Q: How does a binder cover a helical surface where greasy side chains, which favor burial, lie beside charged ones that need water or a partner? The target is a DinB-like domain-containing protein from Anaerolineae, and the design is an 86-residue minibinder.

Target sequence: MNSFAEQQLPLLDMTLALRHELMPTLTDEDLAFQIAGNPTLGGILKQFAETEQQYADSFVTAKHDWSLTLEPELATSVEALKARYAQTEQAFKDKLSSLSEEDVANRIIDREHMQIPVSTQFHIYREAFLIYSAKIVVYLRAMGKEVPEQLTMWIG

Starting binder: GDDEFSEEELRVFKKLMKNRLKEMKEYDIYDFFDEEMLDEFEEMIDELTLDEFNDIYKLYQELFGDNDDGFFFFLFFLLYGFKKNH

A: In the starting model, the binder's first helix lays hydrophobic side chains against target L130, I131, V138 and I155, and pairs charges with target R126 and E127. Loops and the third and fourth helices extend the interface. Every structure, gain, loss and tie described here is a computational estimate, not a measurement. Each mutant is made from the best design so far, the incumbent, and compared with it.

Q: What does F to L at position 72 do?

A: The mutant outperforms the starting design in silico and becomes the incumbent. This fourth-helix residue rests against target E127 and I131 as either phenylalanine or leucine. Elsewhere, binder K15 gains a hydrogen bond to the backbone of target T152, while binder V12 loses target I155. The smaller leucine may fit the same spot more comfortably and let the interface settle differently.

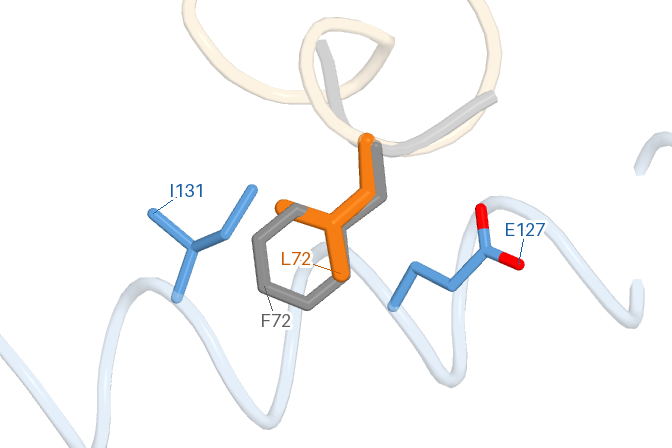
F to L at position 72 beside target E127 and I131, with the old side chain gray, the new one orange and target residues blue. Only one of the repeated predictions is pictured each time, with dashes for its possible hydrogen bonds; only those that persist from model to model count as bonds in the text.

Q: With L72 in place, what about Y to Q at position 30?

A: It comes out far behind in the prediction. The loop tyrosine lies against target H123 and E127 and hydrogen-bonds to E127. The mutant cannot be placed reliably, so its contacts are unknown. Glutamine can also hydrogen-bond, but it may lack the reach and broad surface of the ring.

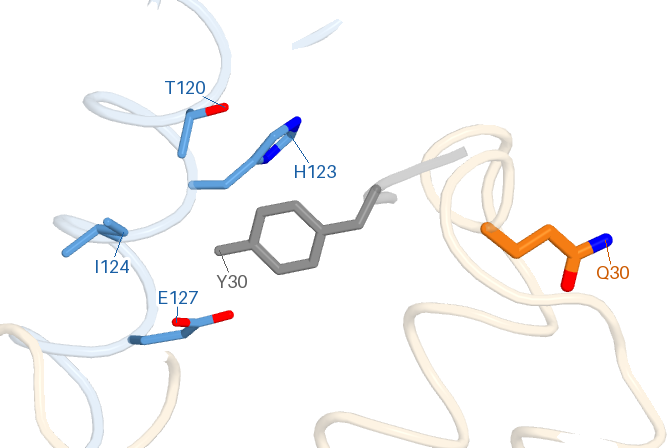
Y to Q at position 30, overlaid on the incumbent's pose near target H123 and E127.

Q: And L to F at position 16, Y to F at positions 27 and 30, and F to H at position 76 together?

A: This is expected to be a much weaker binder, with no dependable binding geometry. In the incumbent, first-helix L16 meets target L130 and I155, Y27 meets target L11, and fourth-helix F76 grazes target E127. Phenylalanine at 30 lacks the hydroxyl for bonding to target E127, and a ring at 16 could crowd its neighbors, but no single mutation can be blamed.

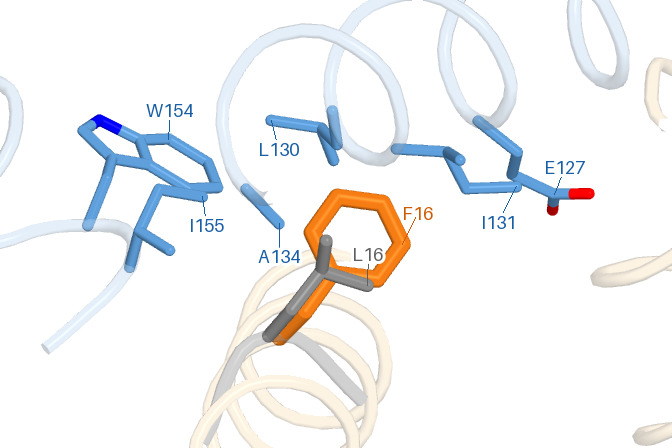
L to F at position 16, superimposed on the incumbent's pose among target L130, I131 and I155.

Q: What happens with G to Y at position 1, R to E at position 20, E to D at position 23 and N to I at position 67?

A: The set is predicted to destabilize the complex greatly, leaving its arrangement uncertain. On the incumbent's first helix, R20 forms a salt bridge with target E127 and bonds to the backbone of target H123, while E23 pairs with target R126. In the loops, G1 skims target N38 and N67 leans on target W66. Reversing the charge at 20 could repel E127, and shortening 23 could strain its salt bridge, though these effects are not separated.

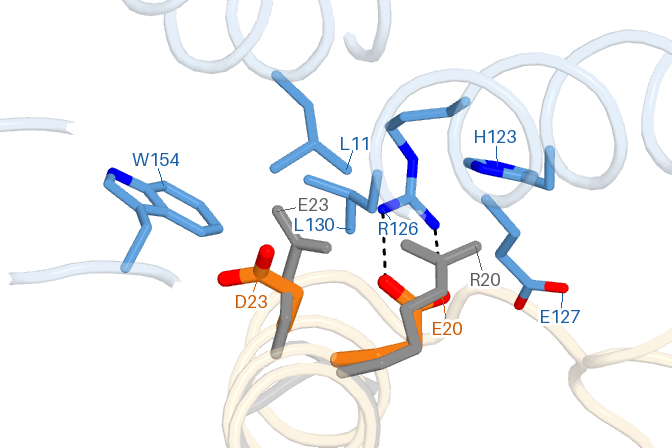
R to E at position 20 and E to D at position 23, with target H123, R126 and E127.

Q: How does L to V at position 16 fare alone?

A: It underperforms by a wide margin in silico. Valine still contacts target L130 and I155. However, binder Y30 no longer nestles against target E127 and binder F73 loses target M114, although binder D69 gains a salt bridge to target R111. A shorter, beta-branched side chain may fill this hydrophobic patch less well, and valine generally favors helices less than leucine does.

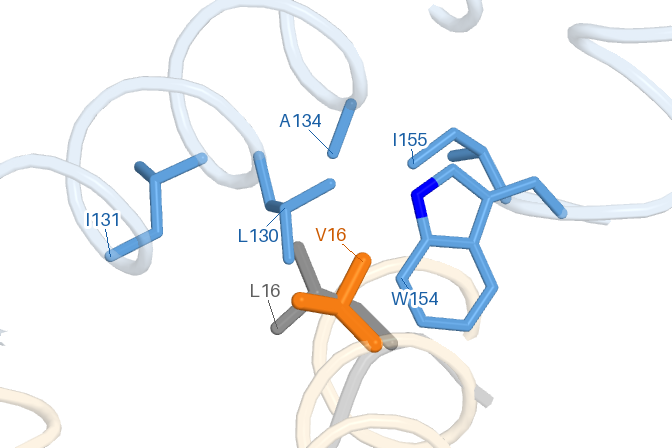
L to V at position 16, facing target L130, A134 and I155.

Q: Take K to W at position 15, Y to E at position 27, I to Q at position 29 and D to V at position 68. What follows?

A: A much weaker binder is expected, and the model finds no trustworthy placement. Beforehand, binder K15 bonds to the backbone of target T152 and Y27 touches target L11. Loop residue I29 sits against target H123, and loop residue D68 pairs with target K135. The mutations put greasy groups at two polar contacts and polar groups at two packing contacts, and any of these mismatches might contribute.

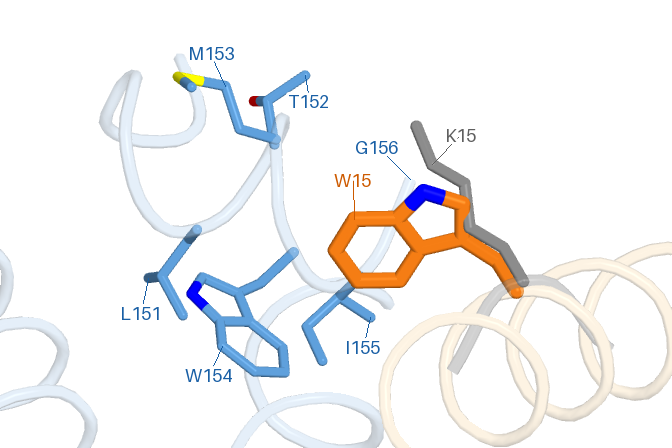
K to W at position 15, laid over the incumbent's pose near target T152, I155 and G156.

Q: What about E to D at position 35, D to E at position 51, E to K at position 62 and L to M at position 63?

A: This mutant comes out ahead in the prediction, and all four mutations join L72 in the incumbent. Position 35 in the second helix and positions 51 and 62 in the third have no consistent target contact before or after. Position 63 only brushes target H113 with either side chain. The contacts do not explain the gain.

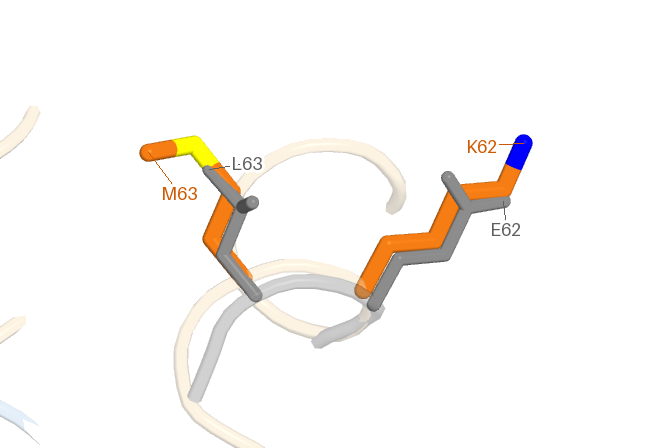
L to M at position 63 and E to K at position 62, with no target residue near enough to draw.

Q: On this new background, how does L to V at position 16 do?

A: It again falls far behind in the prediction, despite retaining target L130 and I155. This time binder D68 gives up its salt bridge with target K135 for contacts with target R111 and W66, and binder D69 also pairs with R111. A large loss on both backgrounds suggests that leucine's shape matters beyond simply reaching the same neighbors.

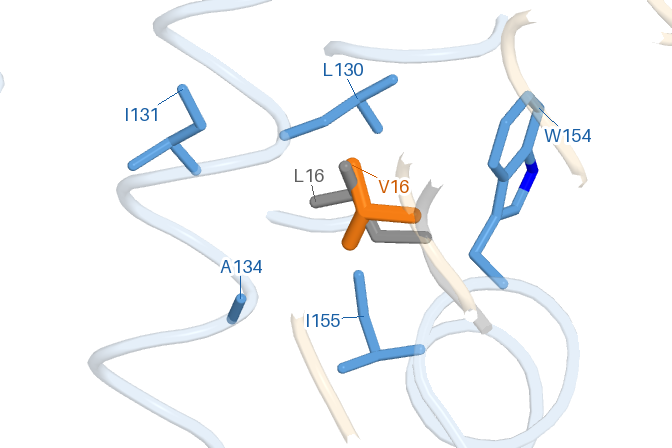
L to V at position 16, shown with target L130, I131 and I155.

Q: And V to A at position 12?

A: That is predicted to destabilize the complex substantially. Valine on the first helix fits against target A134 and V138, whereas alanine makes only glancing contact with target I155 and G156. New contacts appear elsewhere, including a hydrogen bond from binder N19 to the backbone of target M153, but they apparently cannot replace the lost hydrophobic packing.

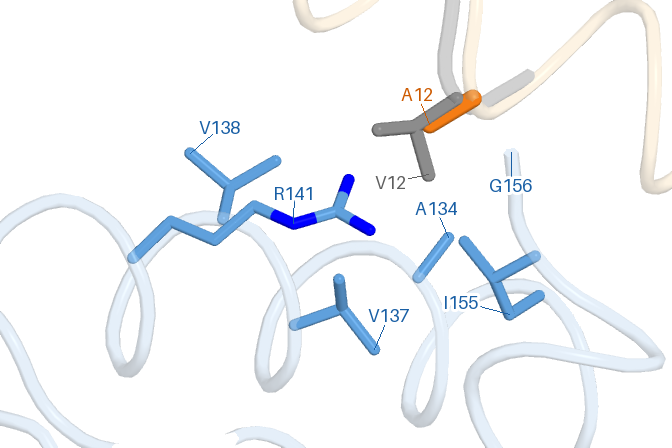
V to A at position 12, near target A134, V138 and I155.

Q: What is the effect of E to Q at position 23?

A: The mutant strongly underperforms in silico. Glutamate makes a salt bridge with target R126 and lies against target W154, while glutamine hardly engages either. Because the two side chains are nearly the same size, the negative charge is probably what holds this part of the first helix in place.

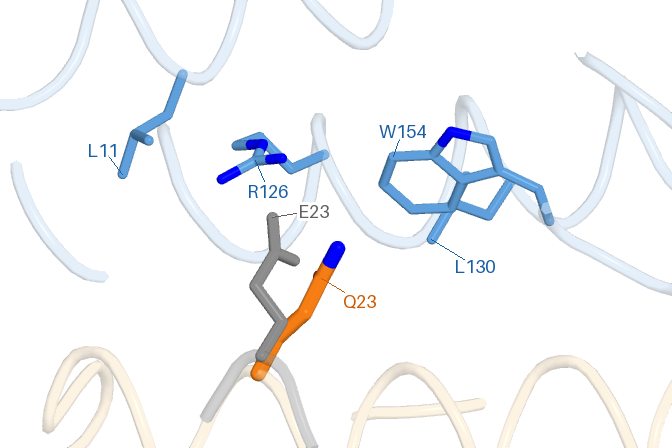
E to Q at position 23, beside target R126 and W154.

Q: How about M to I at position 24?

A: It is expected to be a far weaker binder. This first-helix methionine has no persistent target contact. Isoleucine just grazes target E127, and the backbone of binder F73 gains a hydrogen bond to that residue. These contacts leave the loss unexplained, though beta branching might disturb the binder's own helix or core.

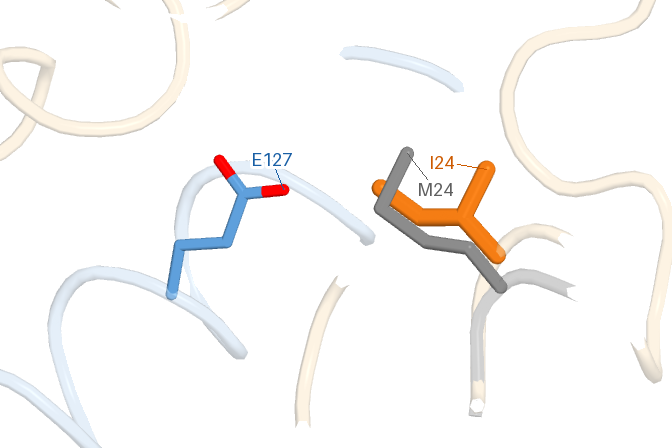
M to I at position 24, with target E127.

Q: What comes of F to E at position 32?

A: It is predicted to stabilize the complex, so E32 is carried forward. Neither side chain at this loop position holds a contact with the target. Nearby, the backbone of binder I29 gains a hydrogen bond to target H123, and farther off, binder L16 picks up target I131. The benefit may be indirect, through the way the loop sits.

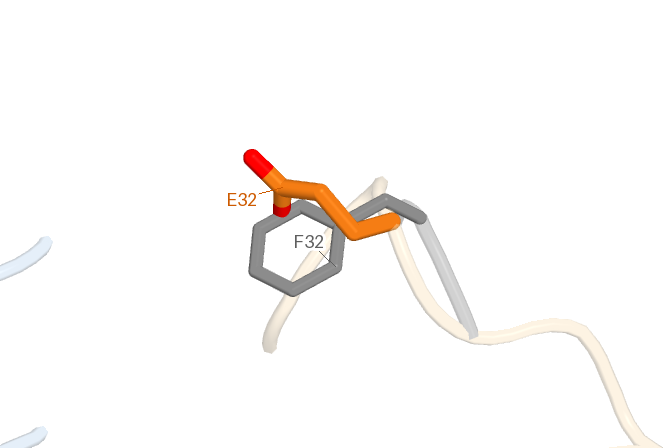
F to E at position 32, with no target residue within drawing range.

Q: Consider L to A at position 16, M to I at position 63, F to Y at position 64 and L to N at position 72. How do they compare?

A: Together they come out far behind in the prediction, without a reliable docked structure. In the incumbent, L16 contacts target L130, I131 and I155, and L72 contacts target E127 and I131. On the third helix, F64 rests on target H113, which M63 only skims. Alanine and asparagine plausibly strip hydrophobic cover from around I131, but the share due to each mutation is unknown.

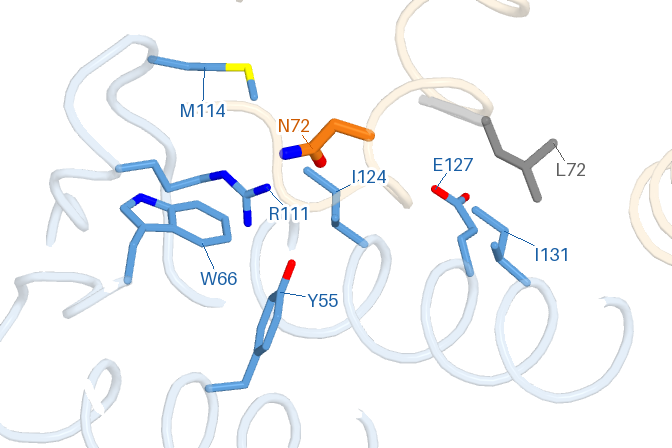
L to N at position 72, placed on the incumbent's pose near target I124, E127 and I131.

Q: With E32 present, what does V to A at position 12 do?

A: Once more it underperforms heavily in silico. Valine here reaches target A134, V138 and I155, and alanine is left with faint contact to target I155 and G156. The repeat supports the idea that valine's two extra carbons fill useful space.

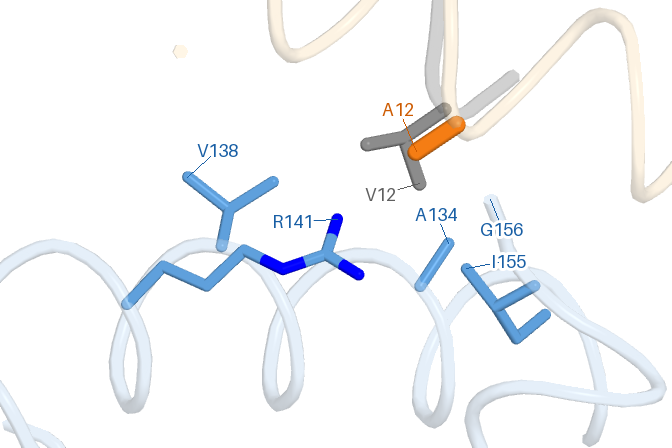
V to A at position 12, alongside target A134, V138, I155 and G156.

Q: And F to M at position 41?

A: The prediction is essentially level, and the incumbent stays. Neither residue at this second-helix position has a lasting target contact. Binder E8 gains a salt bridge with target R141 without evident benefit, so an added ion pair need not improve a design.

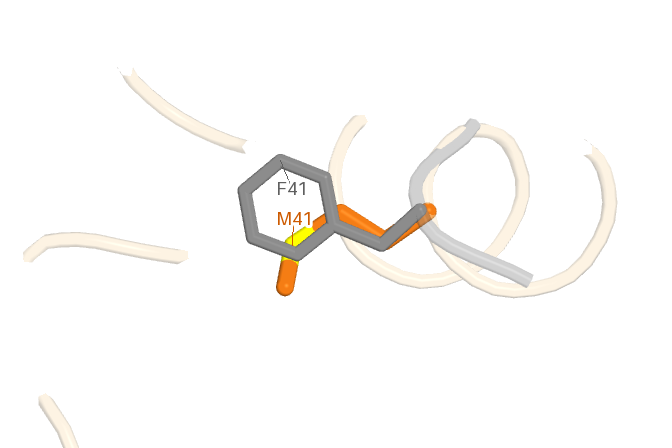
F to M at position 41, with no target residue close enough to show.

Q: What about K to E at position 15?

A: The mutation is predicted to destabilize the complex severely. The first-helix lysine hydrogen-bonds to the backbone of target T152 and lies along target I155 and G156, while glutamate keeps only I155. Glutamate cannot donate a hydrogen bond to a backbone carbonyl, which may explain the loss. Some new packing appears elsewhere, but binder L16 loses target I131, binder I29 its bond to target H123, and binder D68 its salt bridge with target K135.

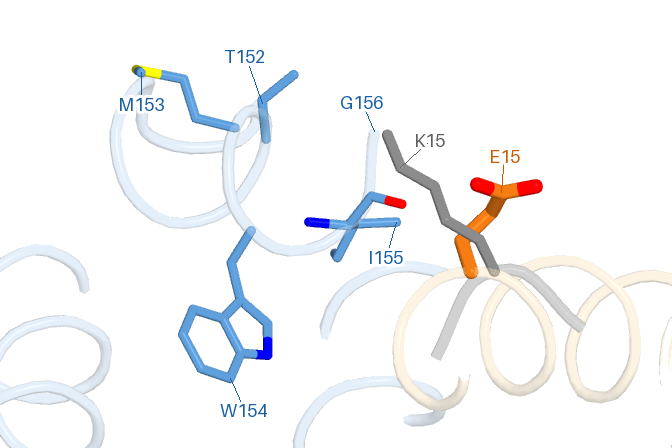
K to E at position 15, next to target T152, I155 and G156.

Q: Which design is best overall?

A: It is the incumbent carrying F to L at position 72, E to D at position 35, D to E at position 51, E to K at position 62, L to M at position 63 and F to E at position 32. It far outperforms the start in silico, and its interface is modelled with confidence.

Final binder: GDDEFSEEELRVFKKLMKNRLKEMKEYDIYDEFDDEMLDEFEEMIDELTLEEFNDIYKLYQKMFGDNDDGFLFFLFFLLYGFKKNH

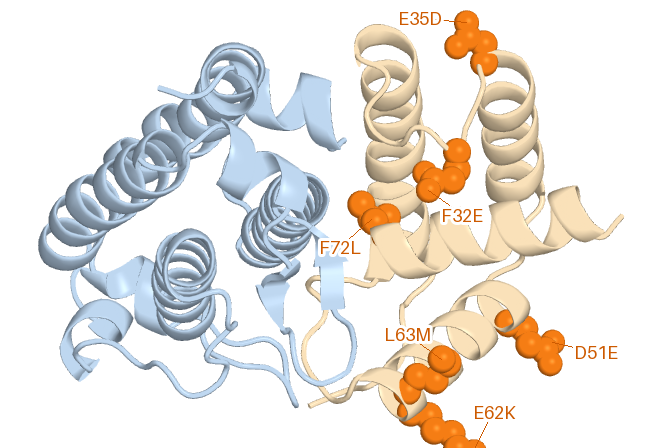
The whole final complex, with the target pale blue, the binder pale orange and side chains that differ from the start as orange spheres.

Q: What does this target want from a binder?

A: The predictions favor a first helix with well-fitted hydrophobic side chains: valine at 12 against target A134 and V138, and leucine at 16 against target L130, I131 and I155. Around them, they favor lysine at 15 for the backbone of target T152, glutamate at 23 for target R126, and a loop tyrosine at 30 for target H123 and E127. Leucine is preferred to phenylalanine at 72. Binder N19, R20, D68 and D69 add polar links and F73 adds packing, although none is tested alone.

The predictions disfavor shrinking 12 or 16, reversing the charge at 15, neutralizing 23, or placing glutamine at 30 or isoleucine at 24. They favor preserving the central contacts while leaving room for changes away from the interface, such as glutamate at 32.